Target, a fatty acid-binding protein-like sequence from Pyroglyphidae: MAIEGKYEMESSEHFEEFVKEMGLEVDMTNIDLSKTSTMEISKDGDSYLIKSNTAGIIHEIKFKLDDEFDDDMNGHKFKNIVKMDGDNKMVQTKTSIDGGKVVNVLREFTDNGCTVKSTYNNVTWTRVYKRV

Starting antibody Fv: VH: DVQLQESGPSLVKPSQTLSLTCSVTGDSITLGFLSWIRKFPGNRLEYMGYVSFFGIKFYNPSLKSRISITRDTSKNQYYLDLNSVTTEDTATYYCANNKLQYWGQGTLVTVSA VL: DIVLTQSPATLSVTPGNSVSLSCRASQSVSNYLHWYQQKSHESPRLLIKYASTLESGIPSRFRGRGRGTRFRLSINSVETEDFGMYFCQQDLSQLLTFGGGTKLEIK

The predicted pose of the binder on its target:
Amino acid sequence: MAIEGKYEMESSEHFEEFVKEMGLEVDMTNIDLSKTSTMEISKDGDSYLIKSNTAGIIHEIKFKLDDEFDDDMNGHKFKNIVKMDGDNKMVQTKTSIDGGKVVNVLREFTDNGCTVKSTYNNVTWTRVYKRV
Amino acid sequence: DVQLQESGPSLVKPSQTLSLTCSVTGDSITLGFLSWIRKFPGNRLEYMGYVSFFGIKFYNPSLKSRISITRDTSKNQYYLDLNSVTTEDTATYYCANNKLQYWGQGTLVTVSA
Amino acid sequence: DIVLTQSPATLSVTPGNSVSLSCRASQSVSNYLHWYQQKSHESPRLLIKYASTLESGIPSRFRGRGRGTRFRLSINSVETEDFGMYFCQQDLSQLLTFGGGTKLEIK
Repeated sequence: MAIEGKYEMESSEHFEEFVKEMGLEVDMTNIDLSKTSTMEISKDGDSYLIKSNTAGIIHEIKFKLDDEFDDDMNGHKFKNIVKMDGDNKMVQTKTSIDGGKVVNVLREFTDNGCTVKSTYNNVTWTRVYKRV
Repeated sequence: DVQLQESGPSLVKPSQTLSLTCSVTGDSITLGFLSWIRKFPGNRLEYMGYVSFFGIKFYNPSLKSRISITRDTSKNQYYLDLNSVTTEDTATYYCANNKLQYWGQGTLVTVSA
Repeated sequence: DIVLTQSPATLSVTPGNSVSLSCRASQSVSNYLHWYQQKSHESPRLLIKYASTLESGIPSRFRGRGRGTRFRLSINSVETEDFGMYFCQQDLSQLLTFGGGTKLEIK
């Protein structure tokens, strides 16, 4: 199945718990991540581009599978590697530059959408996207 | 591009709370997070902390007992509160985006009896 | 805290000459070291990001180099508009720190 395309978020669960487990304070008062959030995945040769809009916050990553790349999420610096598990699971390991935190991101694709699970210390932030 | 503007009182008395507002306008309001930085007399810069759009916060440990950085997403405004000020808090206060690429004009706050 | 030490504190130069400013970090910051210019009555202006990448709109006479603990900012053929303060800044850690600055002034 092709993973390229546009996705709209239908649900988000446990974002506050995930951020708190990372050791950060968070206040989601009056913010619903499932409104106005999108993800677009494209591929140019061997390179993937994932462009996320999460409640108006734009974040892009560009990478090749199995090649390490750096990411800066709001001042938090990570080294990343992305692998495919079969044809429908994209597995991303994020390691903080200081080496102290490891975040695992699993994107599981179906014909209807994508479920994204970000896990740290057994706390999982789950996002469900539909294909558009 | 984003535009940032600090506002608030220019004079605060010792032991009071210094309160500033950063108003955000422009092409995109997607900042990642909003930082506060101050510049003391003598040109020393100090990073104070940040708040993200989602309310994720970081405070300089040297200020942690006195500082609060908050935001109002409906107004595109970000706030700095610094409690129990002394004359040593006299500085020019700036807000800036997460990469410190866009800065406000700065506002001088004098703490004096 | 990651301490950034800039030298010299003051650098006097005749326009047209070239200069080099130093920034030393108390521990490695990899390439997470950035350079700012601040003129009187203005906000800081980003010049160089990630040690050596020129920010858009900054003249090519500015050049950054270094990695780890030792960094330099060079200005080839200083112009009168270049006089002011220069700061290095690291963001490897969440607690961003700045150097003490180098004042570039006319000789």

Heavy- and light-chain residues carry the prefixes H: and L:, target residues carry none, and numbering runs sequentially along each chain rather than by an antibody scheme. The site has two parts. CDR-H2 meets a hydrophobic patch including Phe15, Val19, Ile31 and Ile57, bordered by a loop bearing Glu25 and Asp27. CDR-H1, CDR-H3 and the light chain meet a more polar stretch from Asp72 to Lys77.

All structures and binding outcomes here are computational estimates, and none has been measured. Each mutant is made from and compared with the template, the best design up to that point.

Changing H:Phe53 to Ile in CDR-H2 together with the nearby H:Tyr59 to Lys increases predicted affinity. The isoleucine keeps the ring's contact with Ile57 but not with Ile31. The lysine brushes Glu25, offering a complementary charge where tyrosine had no steady partner. H:Ile29 also gains packing on Gly56, and H:Tyr50 a hydrogen bond to the Asn74 backbone. Neither change can be credited alone, and both enter the template.

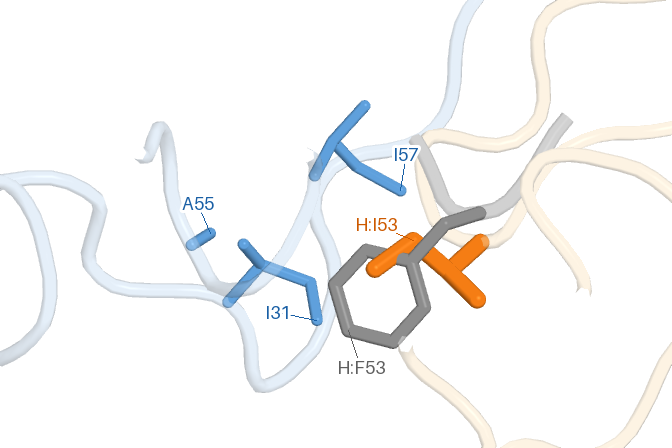
H:Phe53 to Ile near Ile31, Ala55 and Ile57, with the old side chain gray, the new one orange and target residues blue. Here and below, any dashes link polar atoms that lie close in one sampled model; the description keeps to bonds found in a majority of the models.

With L:Tyr32 changed to Asn in CDR-L1, predicted binding is far weaker. The tyrosine packs against Lys77, whereas the mutant yields no reliable complex. A short amide probably cannot replace the broad ring as a support for the lysine's chain.

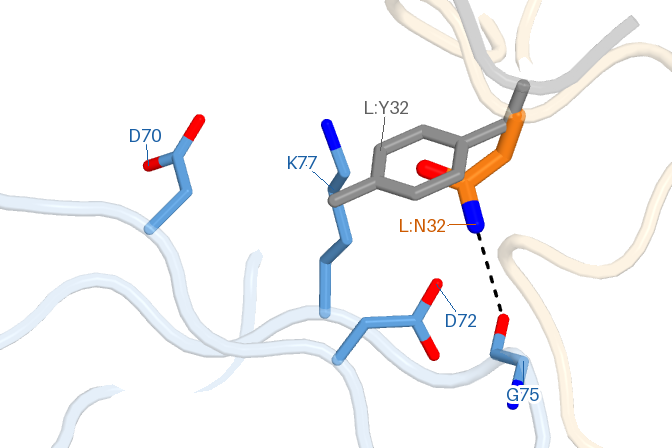
L:Tyr32 to Asn beside Asp70, Asp72, Gly75 and Lys77.

H:Lys57 to Ile, in CDR-H2, is predicted to be harmless but no improvement. Both residues pack on Glu25, and the isoleucine also forms a main-chain hydrogen bond with it. Positive charge seems dispensable here, although the template retains lysine.

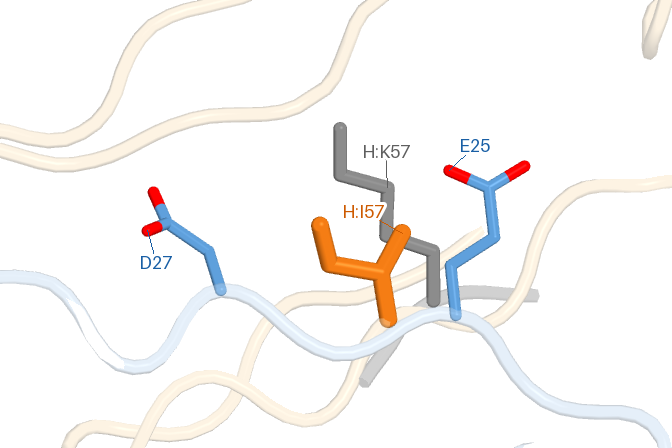
H:Lys57 to Ile with Glu25 and Asp27.

Changing L:Asp91 to Tyr in CDR-L3 makes the antibody less likely to bind, by the model. The backbone hydrogen bond to Lys77 survives and the ring adds packing on Asp72 and Lys77, but the H:Ile29–Gly56 and H:Tyr50–Asn74 contacts disappear. The added bulk may unsettle the fit, and it removes a negative charge near Lys77.

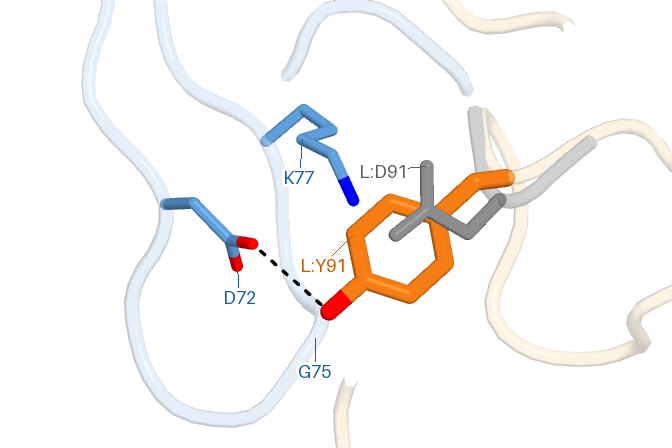
L:Asp91 to Tyr among Asp72, Gly75 and Lys77.

When H:Ile29 to Tyr in CDR-H1 is combined with L:Tyr32 to Asn, predicted affinity decreases sharply. The original residues rest on Gly56 and Lys77, respectively, and the mutant cannot be placed with confidence. Since the light-chain change does this by itself, the effect of H:Tyr29 remains unknown.

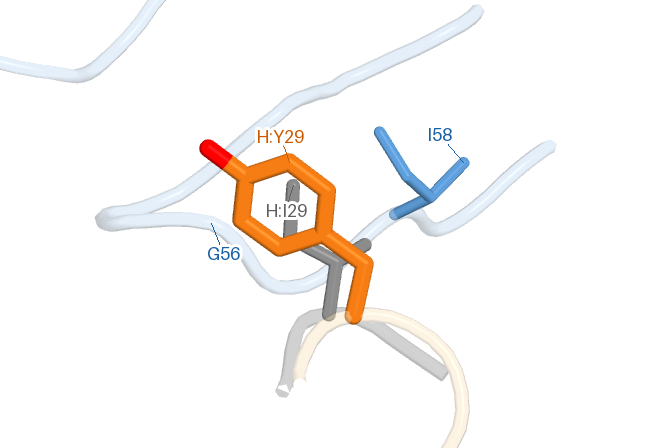
H:Ile29 to Tyr, overlaid on the template's pose, near Gly56 and Ile58.

L:Asp91 to Gly is predicted to be harmful. Glycine keeps the backbone bond to Lys77, while H:Ile29 again leaves Gly56. With both a larger and a smaller neutral residue faring worse, the aspartate's charge may matter, although it forms a salt bridge with Lys77 in only some of the structures.

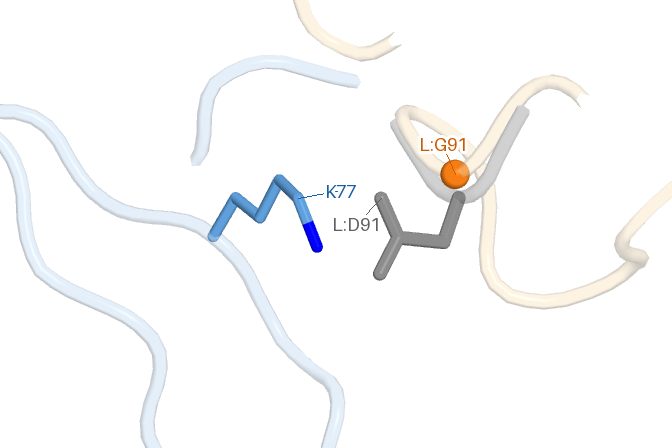
L:Asp91 to Gly next to Lys77.

The mutant changing H:Phe54 to Lys in CDR-H2 is much less likely to bind, by the model. The ring nestles among Phe15, Met28, Ile31, Leu33, Thr54, Ala55 and Ile57, and no dependable pose emerges with lysine. Burying a charge in this largely nonpolar pocket is the likely cost.

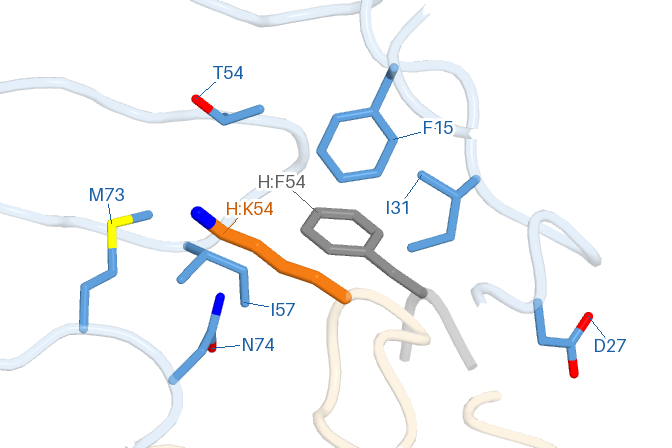
H:Phe54 to Lys with Phe15, Asp27, Ile31, Thr54, Ile57, Met73 and Asn74.

Changing H:Ile29 to Ser leaves predicted affinity about the same. Packing on Gly56 dwindles to a graze, while small contacts appear elsewhere, including L:Tyr32 on Ile97. The Gly56 contact therefore seems minor, and its loss is unlikely to explain the L:Asp91 mutants. The template keeps isoleucine.

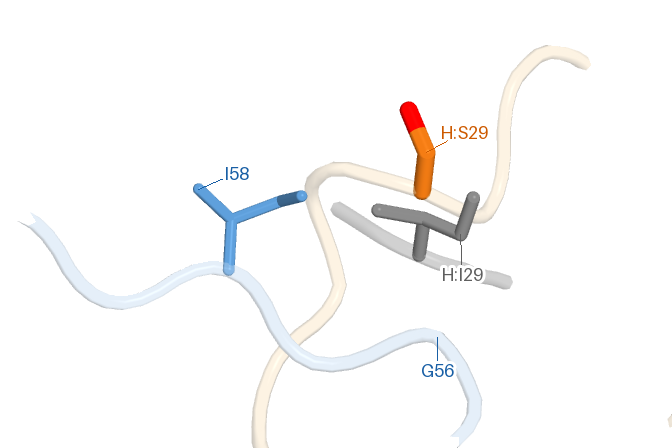
H:Ile29 to Ser near Gly56 and Ile58.

For L:Tyr32 to Glu, predicted binding is weaker. Glutamate still packs on Lys77 and adds a salt bridge, which may be why it fares less badly than asparagine. However, it brings another acid toward Asp70 and Asp72, and H:Lys99 now lies close to the like-charged Lys77. The ion pair apparently does not make up for the ring.

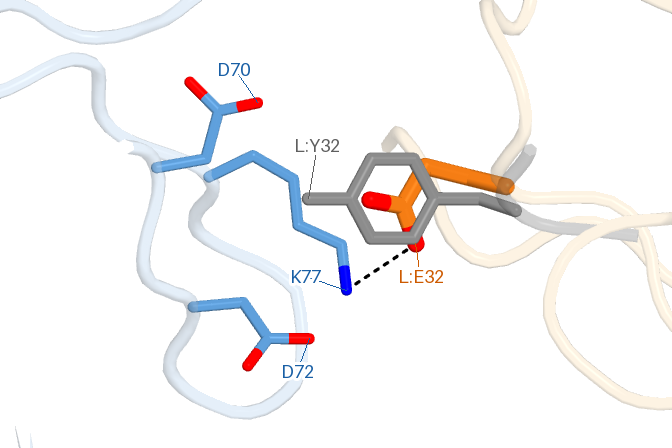
L:Tyr32 to Glu with Asp70, Asp72 and Lys77.

Shortening H:Ile56 to Val in CDR-H2 decreases predicted affinity. Valine retains Val19, Leu24 and Val26 and even reaches Phe15, so these contacts do not explain the decline. It may fill the space less completely, and framework H:Arg71 also loses its hydrogen bond to the Asp27 backbone.

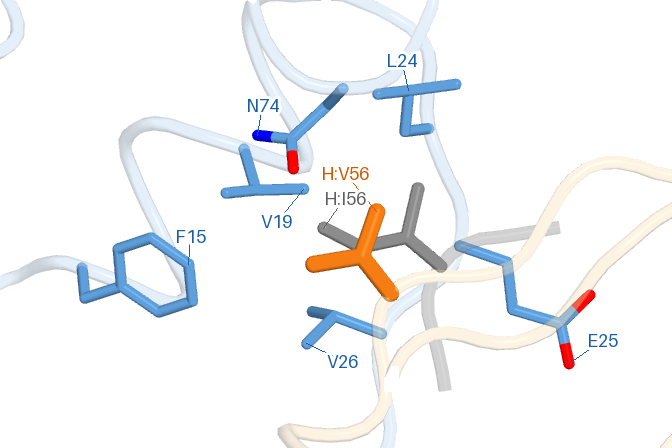
H:Ile56 to Val with Phe15, Val19, Leu24, Glu25, Val26 and Asn74.

H:Gly55 to Ala, also in CDR-H2, is predicted to be harmful. Either residue only skims Glu25, Val26 and Asp27, but with alanine H:Arg71 loses both its hydrogen bond and its salt bridge to Asp27. Even a methyl group may crowd this turn or disfavor a backbone shape open to glycine.

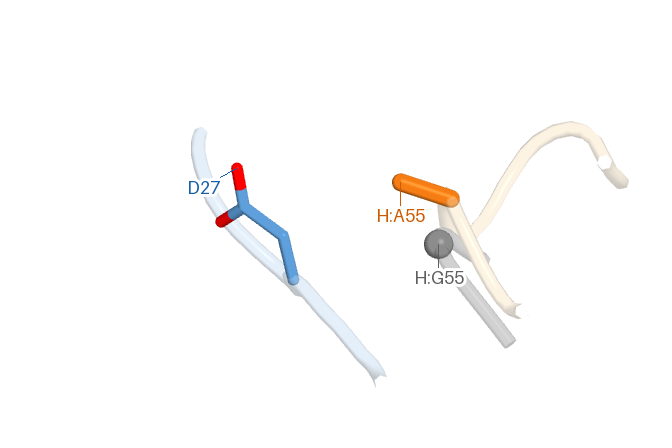
H:Gly55 to Ala beside Asp27.

Pairing H:Gly55 to Phe with L:Asp91 to Pro gives weaker predicted binding. The new ring packs on Phe15, Val26, Ile31, Ala55 and Ile57, but the pose shifts and H:Phe54 loses Phe15, suggesting that the rings compete for one patch. Proline preserves the backbone bond to Lys77 while removing the charge. Either change could be responsible.

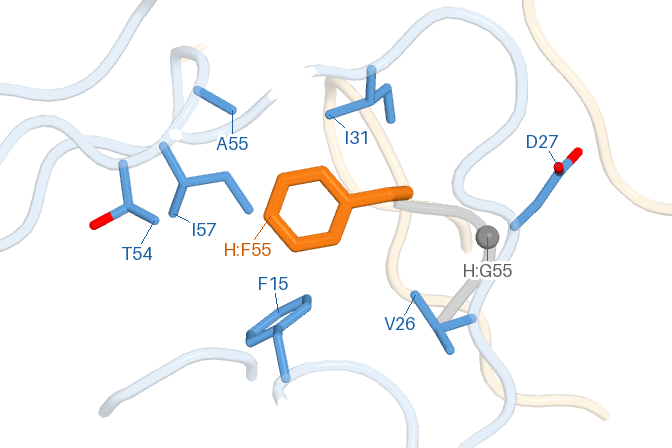
H:Gly55 to Phe with Phe15, Val26, Asp27, Ile31, Thr54, Ala55 and Ile57.

After changing H:Gly55 to Asp, predicted affinity decreases greatly. Glycine's light contact with the target loop gives way to no credible complex. Repulsion from Glu25 and Asp27 probably compounds the difficulty of fitting any side chain here.

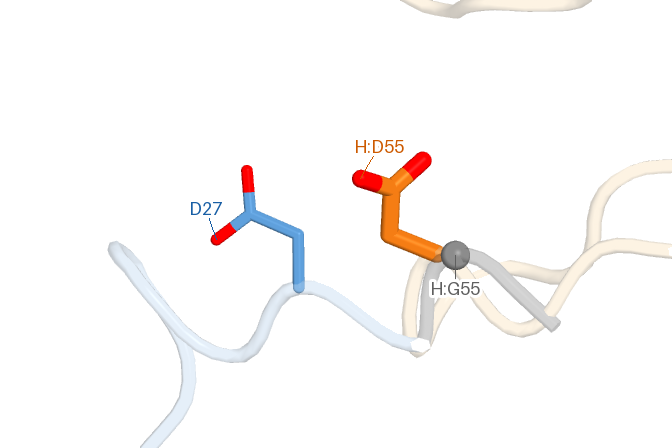
H:Gly55 to Asp next to Asp27.

Changing H:Phe54 to Val makes the antibody more likely to bind, by the model. Valine keeps Phe15, Ile31, Ala55 and Ile57 but gives up Met28, Leu33 and Thr54. The main-chain bond to Asp27 passes to H:Gly55 and H:Ile56 reaches Phe15, while the H:Arg71–Asp27 salt bridge is lost. A compact hydrophobe may seat the loop better, though similar shifts occur in mutants that do not improve. This mutant becomes the template.

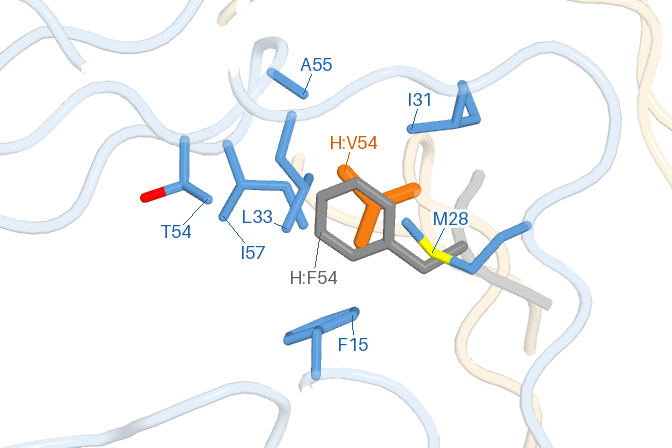
H:Phe54 to Val with Phe15, Met28, Ile31, Leu33, Thr54, Ala55 and Ile57.

L:Gln94 to Leu, in CDR-L3, is predicted to be helpful. Both residues pack on Gly75 and His76, and leucine forfeits a hydrogen bond to the His76 backbone. A nonpolar side chain may cover this surface at a lower cost in shedding water than an amide. The template takes up this change.

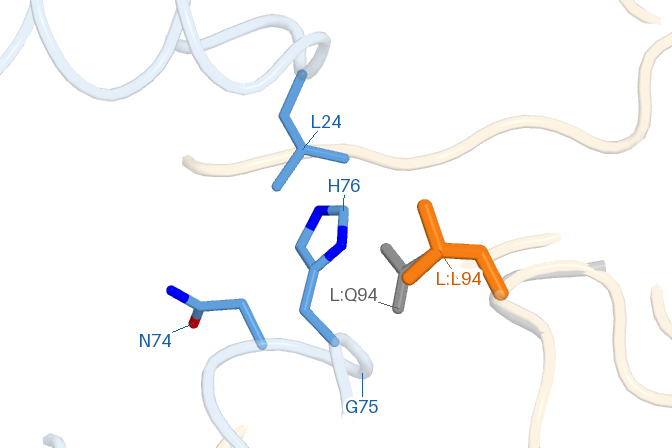
L:Gln94 to Leu with Leu24, Asn74, Gly75 and His76.

With H:Phe33 to Tyr in CDR-H1 and H:Lys99 to His in CDR-H3, predicted binding is essentially unchanged. Tyrosine packs on Asn74 as phenylalanine does, while histidine reduces the salt bridge with Asp72 to a marginal contact. The bridge may be dispensable, or the two effects may cancel. Neither change is kept.

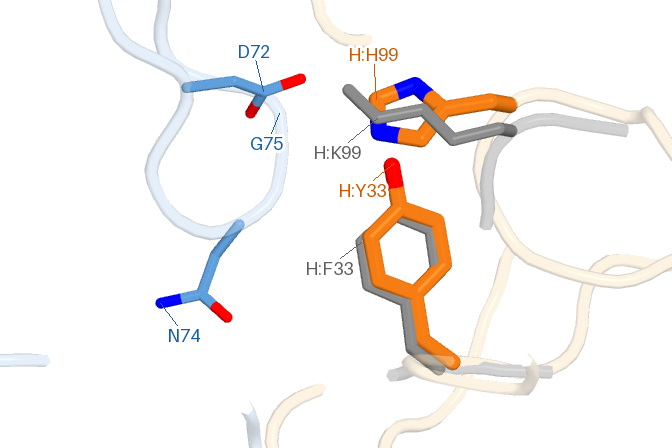
H:Phe33 to Tyr and H:Lys99 to His with Asp72, Asn74 and Gly75.

The best design overall combines H:Phe53 to Ile, H:Phe54 to Val, H:Tyr59 to Lys and L:Gln94 to Leu. Its predicted binding is far stronger than that of the starting antibody, and its interface is modelled with confidence.

Final design: VH: DVQLQESGPSLVKPSQTLSLTCSVTGDSITLGFLSWIRKFPGNRLEYMGYVSIVGIKFKNPSLKSRISITRDTSKNQYYLDLNSVTTEDTATYYCANNKLQYWGQGTLVTVSA VL: DIVLTQSPATLSVTPGNSVSLSCRASQSVSNYLHWYQQKSHESPRLLIKYASTLESGIPSRFRGRGRGTRFRLSINSVETEDFGMYFCQQDLSLLLTFGGGTKLEIK

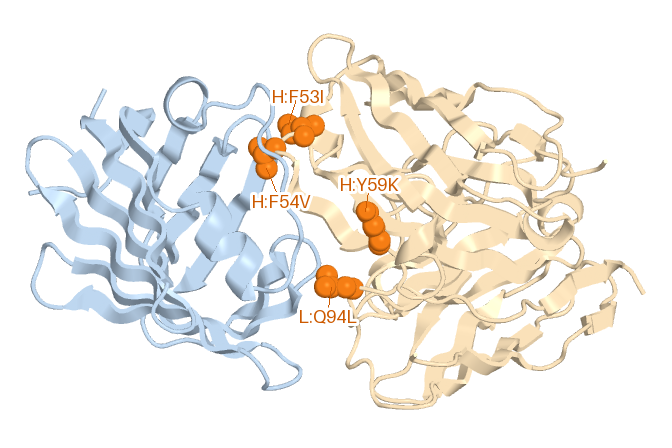
The final complex, with the target pale blue, the antibody pale orange and side chains that differ from the start as orange spheres.

On this target, the predictions favor an aliphatic CDR-H2 tip over the hydrophobic patch, with H:Val54 against Phe15, Ile31, Ala55 and Ile57, and H:Ile56 against Phe15, Val19, Leu24 and Val26. Between them they favor glycine at H:55, which, like H:57, hydrogen bonds main chain to main chain with the acidic loop. H:Ile53 on Gly56 and Ile57 and H:Lys59, now salt-bridged to Glu25, are supported only as a pair.

Along the polar stretch, they favor tyrosine at L:32 against Lys77 and Ile97, aspartate at L:91 near Lys77, and leucine at L:94 over Gly75 and His76. H:29 and H:57 appear tolerant. The changes they disfavor are positive charge at H:54, a side chain at H:55 (especially an acidic one), shortening H:Ile56, and removing the L:32 ring or the L:91 acid. Extra contacts alone do not ensure stronger predicted binding.